Researcher: The target is a winged helix-turn-helix domain-containing protein from Parabacteroides, possibly a single domain of it.

Target sequence: MIQTEEKLEILKQLEKQSNDPDIHIFSPHLLFEKSTKTLKYNGETIKLTRQQQQLLVAFCNAPENTCSINDLCNLVWKGCTVEENTIQQAISRLNITLKPLGLYIQYEFKDSYKLMFIEN

Starting binder sequence: NVSEKEREKGEREQIRFNGLLKSSRGLLERIDEIRNSPDAESEESKRILRMLMRIASKRVDEILALN

Folding the sequences together gives this model.
Amino acid sequence: MIQTEEKLEILKQLEKQSNDPDIHIFSPHLLFEKSTKTLKYNGETIKLTRQQQQLLVAFCNAPENTCSINDLCNLVWKGCTVEENTIQQAISRLNITLKPLGLYIQYEFKDSYKLMFIEN
Amino acid sequence: NVSEKEREKGEREQIRFNGLLKSSRGLLERIDEIRNSPDAESEESKRILRMLMRIASKRVDEILALN
Repeated sequence: MIQTEEKLEILKQLEKQSNDPDIHIFSPHLLFEKSTKTLKYNGETIKLTRQQQQLLVAFCNAPENTCSINDLCNLVWKGCTVEENTIQQAISRLNITLKPLGLYIQYEFKDSYKLMFIEN
Repeated sequence: NVSEKEREKGEREQIRFNGLLKSSRGLLERIDEIRNSPDAESEESKRILRMLMRIASKRVDEILALN
């Protein structure tokens, strides 16, 4: 049972986090801290590989959370040209971790991917 | 693999969450203002604060009920 004063502190923390440019809040239960590349679900850190952390940073920093294939090559594969299938497989692997949390990265129009919040 | 219905529902949930947070700033400022005022101990201030705390509590309940 959550007391009223505790609820007030929850609301204060959420409002403060929503104004922090380093924090990307997806839901009341899920946030990403960009500087530490840390994904937290209900306060617990979700284990991610370095590549998965880099993918999330890229999407969280992108307008409308949408990255082109070229953006991903530059930001995650250090500007090396990689085949689109390599990118697709990396995203598919990350989606295994993200989908139970209510997130999904989906292929979009114009050879882009978009990180979106979904219902389980 | 995400259906259009799943996508739309997630978008609605995010819009609601962001709206609830955006409208909460004024509520929180008002609560702090009353708590820190010279007449915080007056019955009028106590009554207003109880009302605002109830609104804040309900706001949190609505937020935490989202997925």

Modeller: All structures and outcomes here are computed, not measured, and each effect comes from comparing predicted interfaces.

Researcher: What happens in the first trial, with the binder's asparagine 1 to glycine?

Modeller: Predicted binding is about the same, so the parent sequence stays. Asn1, in the opening loop, hydrogen-bonds through its backbone to the target's Tyr104, whereas glycine only brushes Tyr104 and Lys99. That bond appears dispensable here.

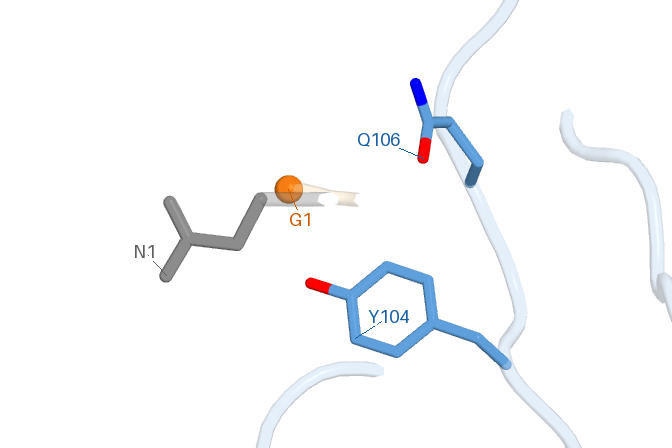
Asparagine 1 to glycine near the target's Tyr104 and Gln106, with the old side chain gray, the new one orange and target residues blue. The close-ups each come from a single predicted structure, whose polar contacts are dashed; a bond that most other predictions lack is treated as absent in the text.

Researcher: What about isoleucine 31 to valine, in the binder's first helix?

Modeller: The calculation shows no real preference, and isoleucine is kept. Ile31 rests against the target's Leu8, which valine, one carbon smaller, hardly reaches. This hydrophobic contact seems to contribute little.

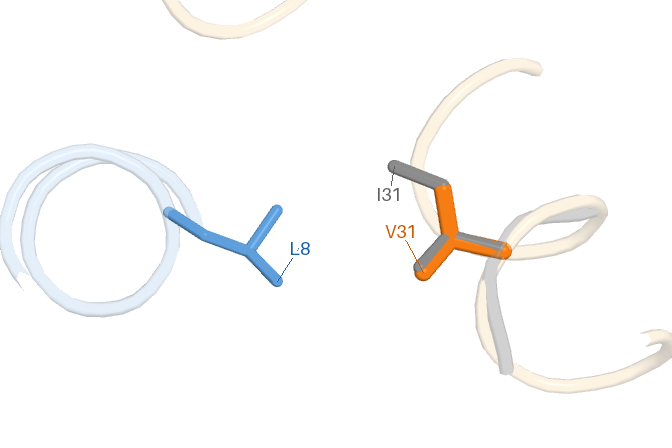
Isoleucine 31 to valine beside the target's Leu8.

Researcher: And methionine 53 to threonine, in the second helix?

Modeller: It is expected neither to help nor to hurt, leaving the parent sequence unchanged. Met53 lies against the target's Thr4 and Leu8, and the shorter threonine only grazes them. The binder's Ile31 also loses its packing with Leu8, while its Arg25 gains a hydrogen bond to the target's Asn19, which may compensate.

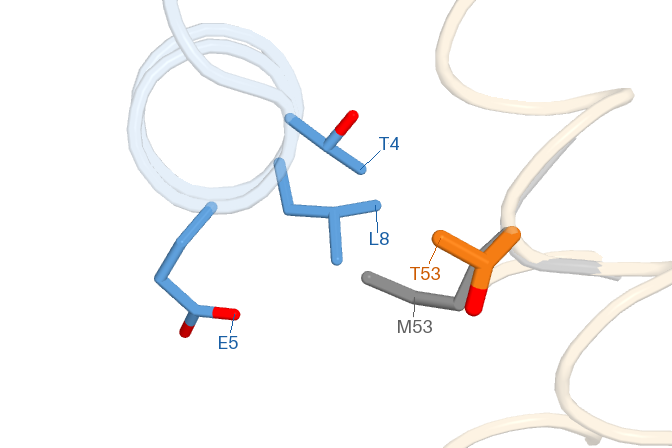
Methionine 53 to threonine near the target's Thr4, Glu5 and Leu8.

Researcher: Suppose the binder takes leucine 21 to asparagine, serine 24 to alanine, arginine 59 to tyrosine and leucine 66 to phenylalanine together.

Modeller: That variant is predicted to bind far worse and is dropped. In the parent, Leu21 meets the target's Leu14, Ser24 and Arg59 flank its Leu11, and Leu66 sits against its Pro28. The variant has no reliable placement on the target. Putting a polar amide and bulky rings beside nonpolar residues could be costly, but no edit can be singled out.

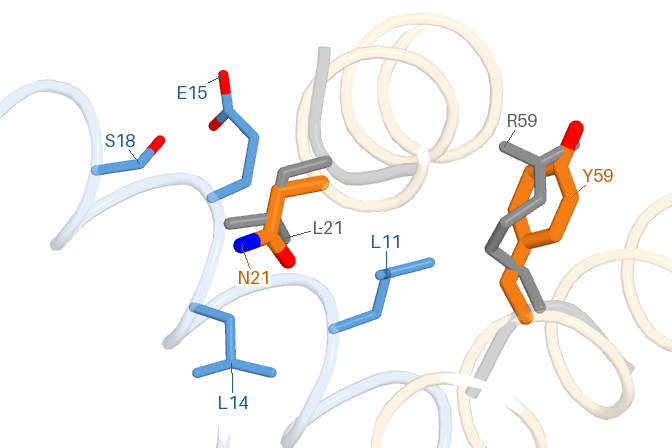
Leucine 21 to asparagine and arginine 59 to tyrosine, overlaid on the parent's pose near the target's Leu11, Leu14, Glu15 and Ser18.

Researcher: How about arginine 7 to asparagine, phenylalanine 17 to valine, valine 60 to histidine and isoleucine 63 to leucine?

Modeller: The calculation strongly disfavors the set, so the parent stands. The binder's Arg7 pairs with the target's Glu108 and touches Met116. Phe17 covers the target's Ile25, Ser27 and Pro28, Val60 meets its Lys7 and Leu11, and Ile63 also reaches Pro28. No dependable complex emerges after the edits. Losing the broad phenyl ring or crowding position 60 are plausible but unseparated causes.

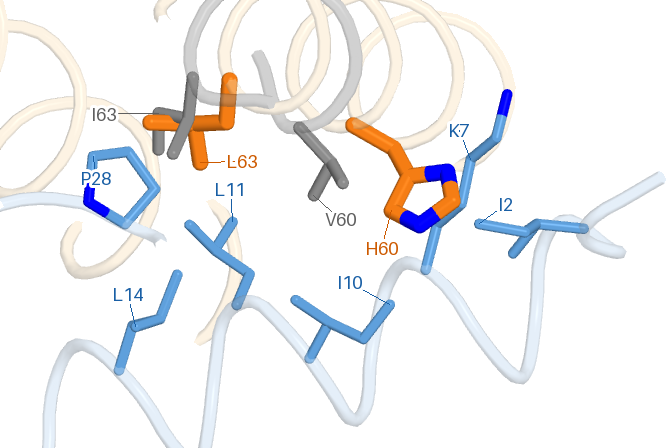
Valine 60 to histidine and isoleucine 63 to leucine, overlaid on the parent's pose near the target's Lys7, Ile10, Leu11, Leu14 and Pro28.

Researcher: What does valine 2 to proline do in the binder's opening loop?

Modeller: It is predicted to improve binding, and this variant becomes the parent sequence. Both residues nestle against the target's Tyr104 and Ile118, but proline restricts the backbone and may steady the loop. The binder's Asn1 now bonds to Tyr104 through its side chain, and its Glu6 gains a backbone hydrogen bond with the target's Glu119. Like-charge encounters with the target's Lys114 and Glu119 disappear, although so does the bond from the binder's Gln14 to the target's Phe26.

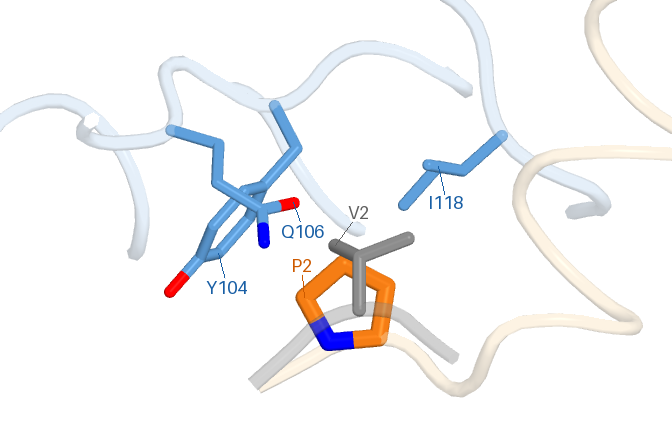
Valine 2 to proline near the target's Tyr104, Gln106 and Ile118.

Researcher: And lysine 9 to arginine, in the first helix?

Modeller: This edit is expected to hurt, so lysine stays. Either side chain lies along the target's Glu119 and forms a salt bridge with it. The contacts do not explain the difference.

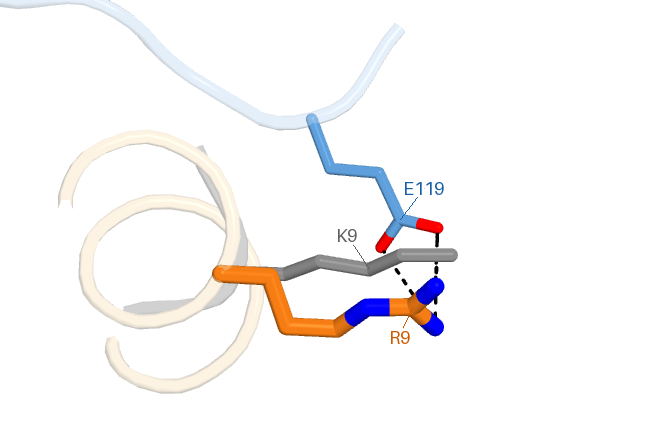
Lysine 9 to arginine beside the target's Glu119.

Researcher: What if the charge nearby is reversed, with the binder's glutamate 6 to arginine?

Modeller: Binding is predicted to be worse, and the edit is not kept. Arginine preserves the backbone bond with the target's Glu119 but exchanges packing against that residue for another hydrogen bond to its backbone. The binder's Gln14 and Asn67 also gain contacts. The lost packing may matter, though the cause is unclear; extra hydrogen bonds need not mean a better interface.

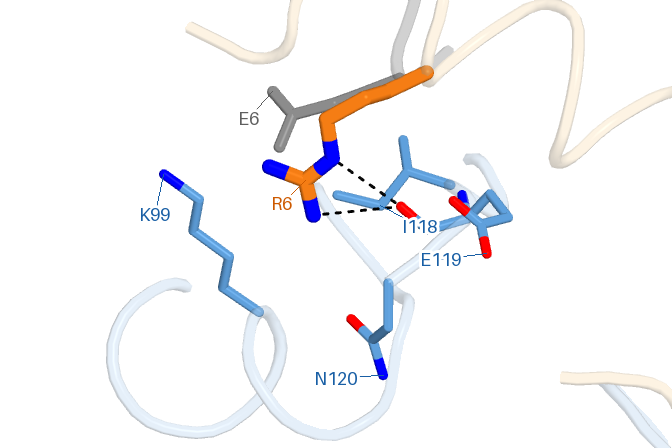
Glutamate 6 to arginine near the target's Lys99, Ile118, Glu119 and Asn120.

Researcher: Returning to the start of the binder, what about asparagine 1 to tryptophan?

Modeller: It is predicted to impair binding severely, so asparagine remains. Tryptophan leans on the target's Lys99 and bonds to Tyr104 through its backbone instead of its side chain. Elsewhere, the binder's Glu6, Gln14 and Leu66 lose interactions with the target's Glu119, Phe117 and His29, respectively. Since glycine is tolerated in the starting design, the likelier problem is a bulky ring shifting the binder.

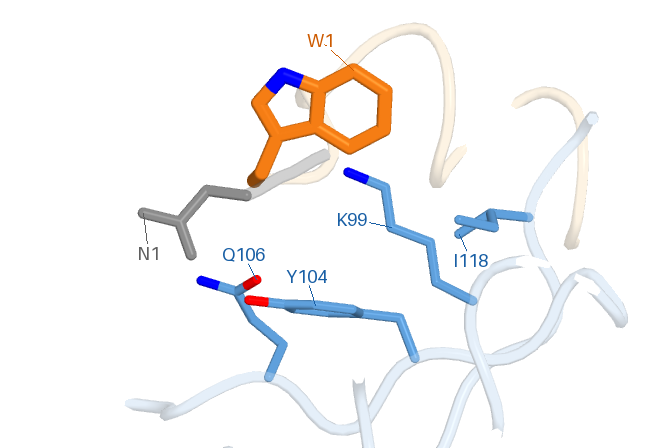
Asparagine 1 to tryptophan near the target's Lys99, Tyr104, Gln106 and Ile118.

Researcher: Take glutamate 11 to tyrosine, leucine 28 to alanine, aspartate 61 to methionine and isoleucine 63 to leucine in one trial.

Modeller: Together they are expected to hurt greatly, and none is carried forward. The binder's Glu11 only skims the target's Phe117, but Leu28 spans the target's Leu11, Lys12 and Glu15, Asp61 pairs with its Lys7, and Ile63 contacts its Pro28. The variant's position is too uncertain to describe. Alanine offers much less surface and methionine cannot form a salt bridge, though neither effect is isolated.

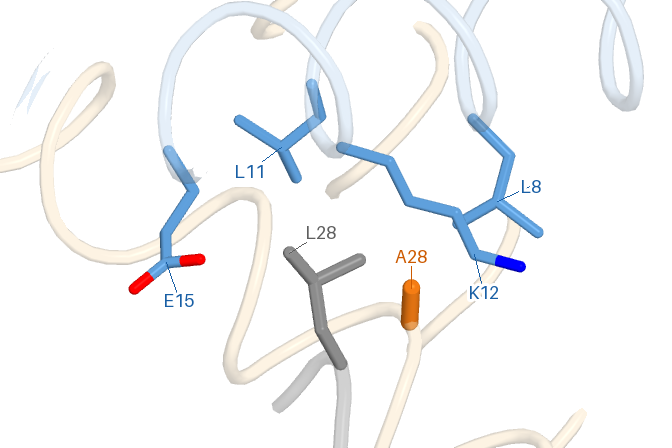
Leucine 28 to alanine, overlaid on the parent's pose near the target's Leu8, Leu11, Lys12 and Glu15.

Researcher: How does serine 57 to glutamate fare in the second helix?

Modeller: Predicted binding hardly moves, and serine is retained. Ser57 hydrogen-bonds to the target's Lys7. The longer glutamate rests along that lysine, without forming a salt bridge, and bonds to the target's Thr4. It looks like an even exchange.

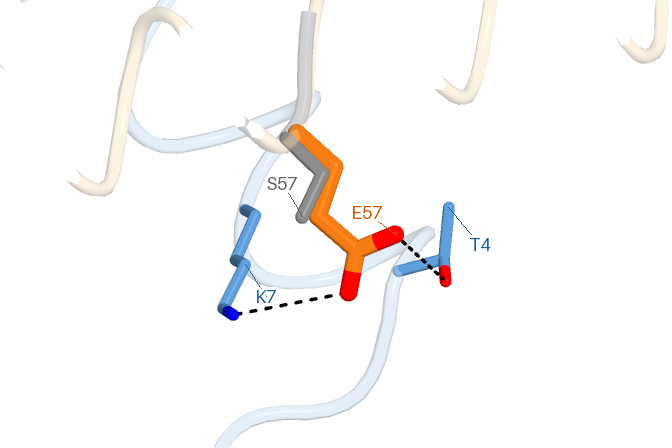
Serine 57 to glutamate near the target's Thr4 and Lys7.

Researcher: And leucine 64 to alanine, further along that helix?

Modeller: The calculation disfavors it, so leucine stays. Leu64 has only glancing contact with the target's Ile10 and His29, and alanine no longer reaches Ile10. The binder's Ile63 gains contact with the target's Leu14, but its Ser57 loses the bond to Lys7. Leucine may help seat the helix despite making so little direct contact.

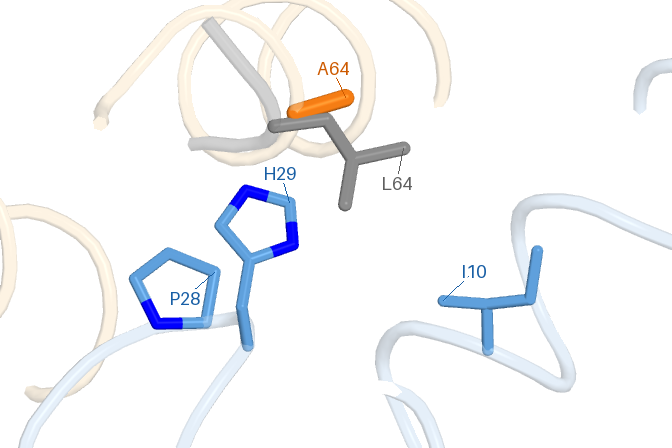
Leucine 64 to alanine near the target's Ile10, Pro28 and His29.

Researcher: What about arginine 7 to isoleucine, glutamine 14 to histidine, alanine 56 to valine and lysine 58 to arginine?

Modeller: This combination is predicted to bind better and becomes the parent sequence. In the first helix, Ile7 keeps arginine's contact with the target's Met116, using a wholly nonpolar side chain. His14 still meets the target's Phe117 and restores the hydrogen bond to its Phe26 backbone. In the second helix, Val56 settles against the target's Leu8 and Leu11, which alanine scarcely reaches, while position 58 has no lasting target contact either way. Fuller hydrophobic packing and the restored bond are plausible contributors, but the credit belongs to the group.

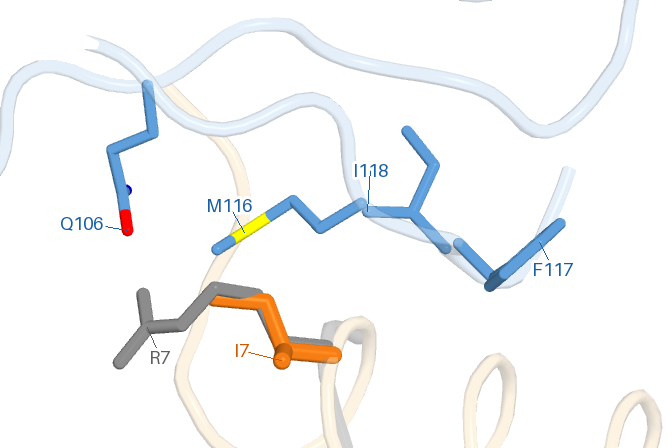
Arginine 7 to isoleucine near the target's Gln106, Met116, Phe117 and Ile118.

Researcher: What comes of leucine 21 to valine, in the first helix?

Modeller: The predicted effect is negligible, and the parent keeps leucine. Valine maintains contact with the target's Leu14 and adds Glu15, while the binder's His14 and Phe17 pick up packing with the target's Phe26 and Leu14, respectively. A smaller hydrophobic residue seems sufficient here.

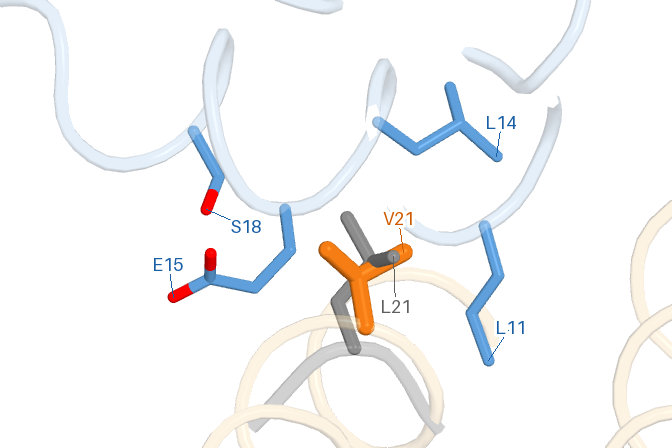
Leucine 21 to valine near the target's Leu11, Leu14, Glu15 and Ser18.

Researcher: Consider glycine 10 to serine, valine 60 to alanine, aspartate 61 to asparagine and leucine 64 to glutamine.

Modeller: They are predicted to impair binding sharply and are discarded. In the second helix, Ala60 loses the target's Leu11, Asn61 reduces the salt bridge with its Lys7 to a hydrogen bond, and Gln64 only grazes its Ile10. In the first, Ser10 bonds to the target's Phe117 backbone and presses against Ile118, where glycine makes little contact. Yet the binder's Glu6 and Lys9 lose interactions with the target's Glu119, and its His14 loses the bond to Phe26. Serine may displace that stretch of target, but the edits cannot be disentangled.

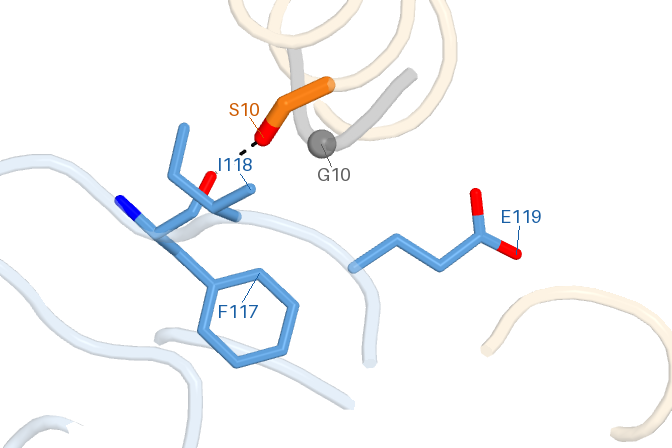
Glycine 10 to serine near the target's Phe117, Ile118 and Glu119.

Researcher: And asparagine 1 to alanine, phenylalanine 17 to isoleucine, valine 60 to leucine and aspartate 61 to histidine?

Modeller: Much worse binding is predicted, so the parent sequence holds. These binder positions normally engage the target's Tyr104, its Ile25 to Pro28 segment, and its Lys7 and Leu11. The variant yields no trustworthy binding arrangement. Removing the phenyl ring and the charge facing Lys7 could both matter, though individual effects are unknown.

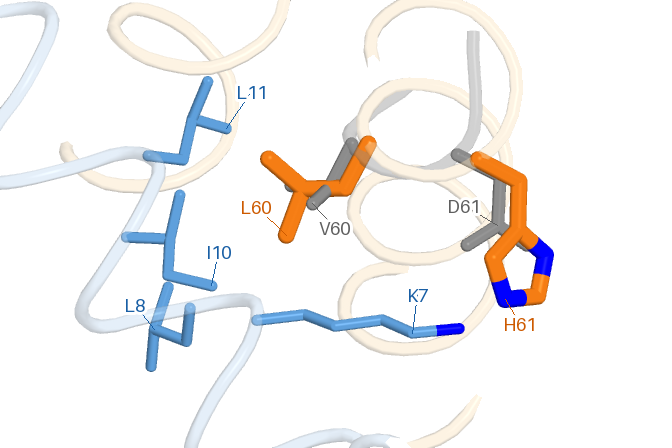
Valine 60 to leucine and aspartate 61 to histidine, overlaid on the parent's pose near the target's Lys7, Leu8, Ile10 and Leu11.

Researcher: Which design is best overall?

Modeller: The one carrying valine 2 to proline, arginine 7 to isoleucine, glutamine 14 to histidine, alanine 56 to valine and lysine 58 to arginine. It is predicted to bind far better than the start, with a confidently modelled interface.

Final binder sequence: NPSEKEIEKGEREHIRFNGLLKSSRGLLERIDEIRNSPDAESEESKRILRMLMRIVSRRVDEILALN

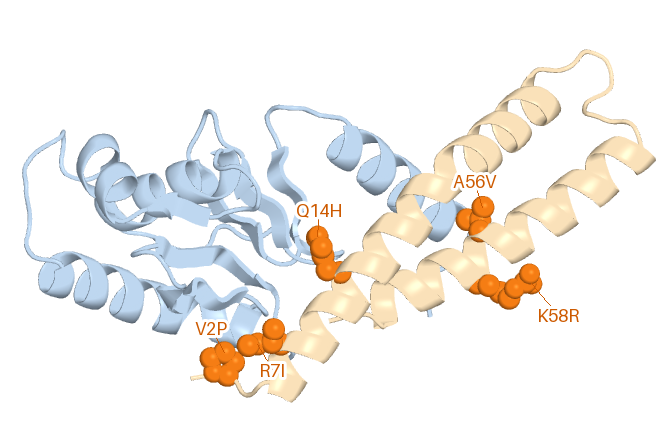
The final complex, with the target pale blue, the binder pale orange and side chains that differ from the start as orange spheres.

Researcher: What does this target want from a binder?

Modeller: The predictions favor hydrophobic cover for the target's Leu8, Leu11 and Leu14, supplied by the binder's Leu21, Leu28, Val56 and Val60. Complementary charges border that patch: the binder's Arg25, Asp32, Arg35 and Asp61 pair with the target's Glu15, Lys12, Glu5 and Lys7, respectively.

The best design also covers the target's Ile25 to Pro28 with aromatic Phe17, backed by Ile63 and Leu66 at Pro28. It places rigid Pro2 against the target's Tyr104 and Ile118, nonpolar Ile7 against Met116, and hydrogen-bonding His14 at the Phe26 backbone, with Glu6 and Lys9 beside Glu119.

Binder positions 21, 31, 53 and 57 tolerate some change. The predictions argue against tryptophan at 1, arginine at 6 or 9, and alanine at 64. Every combination altering Phe17, Leu28, Val60 or Asp61 is strongly disfavored, so these are prudent to keep, although none is tested alone.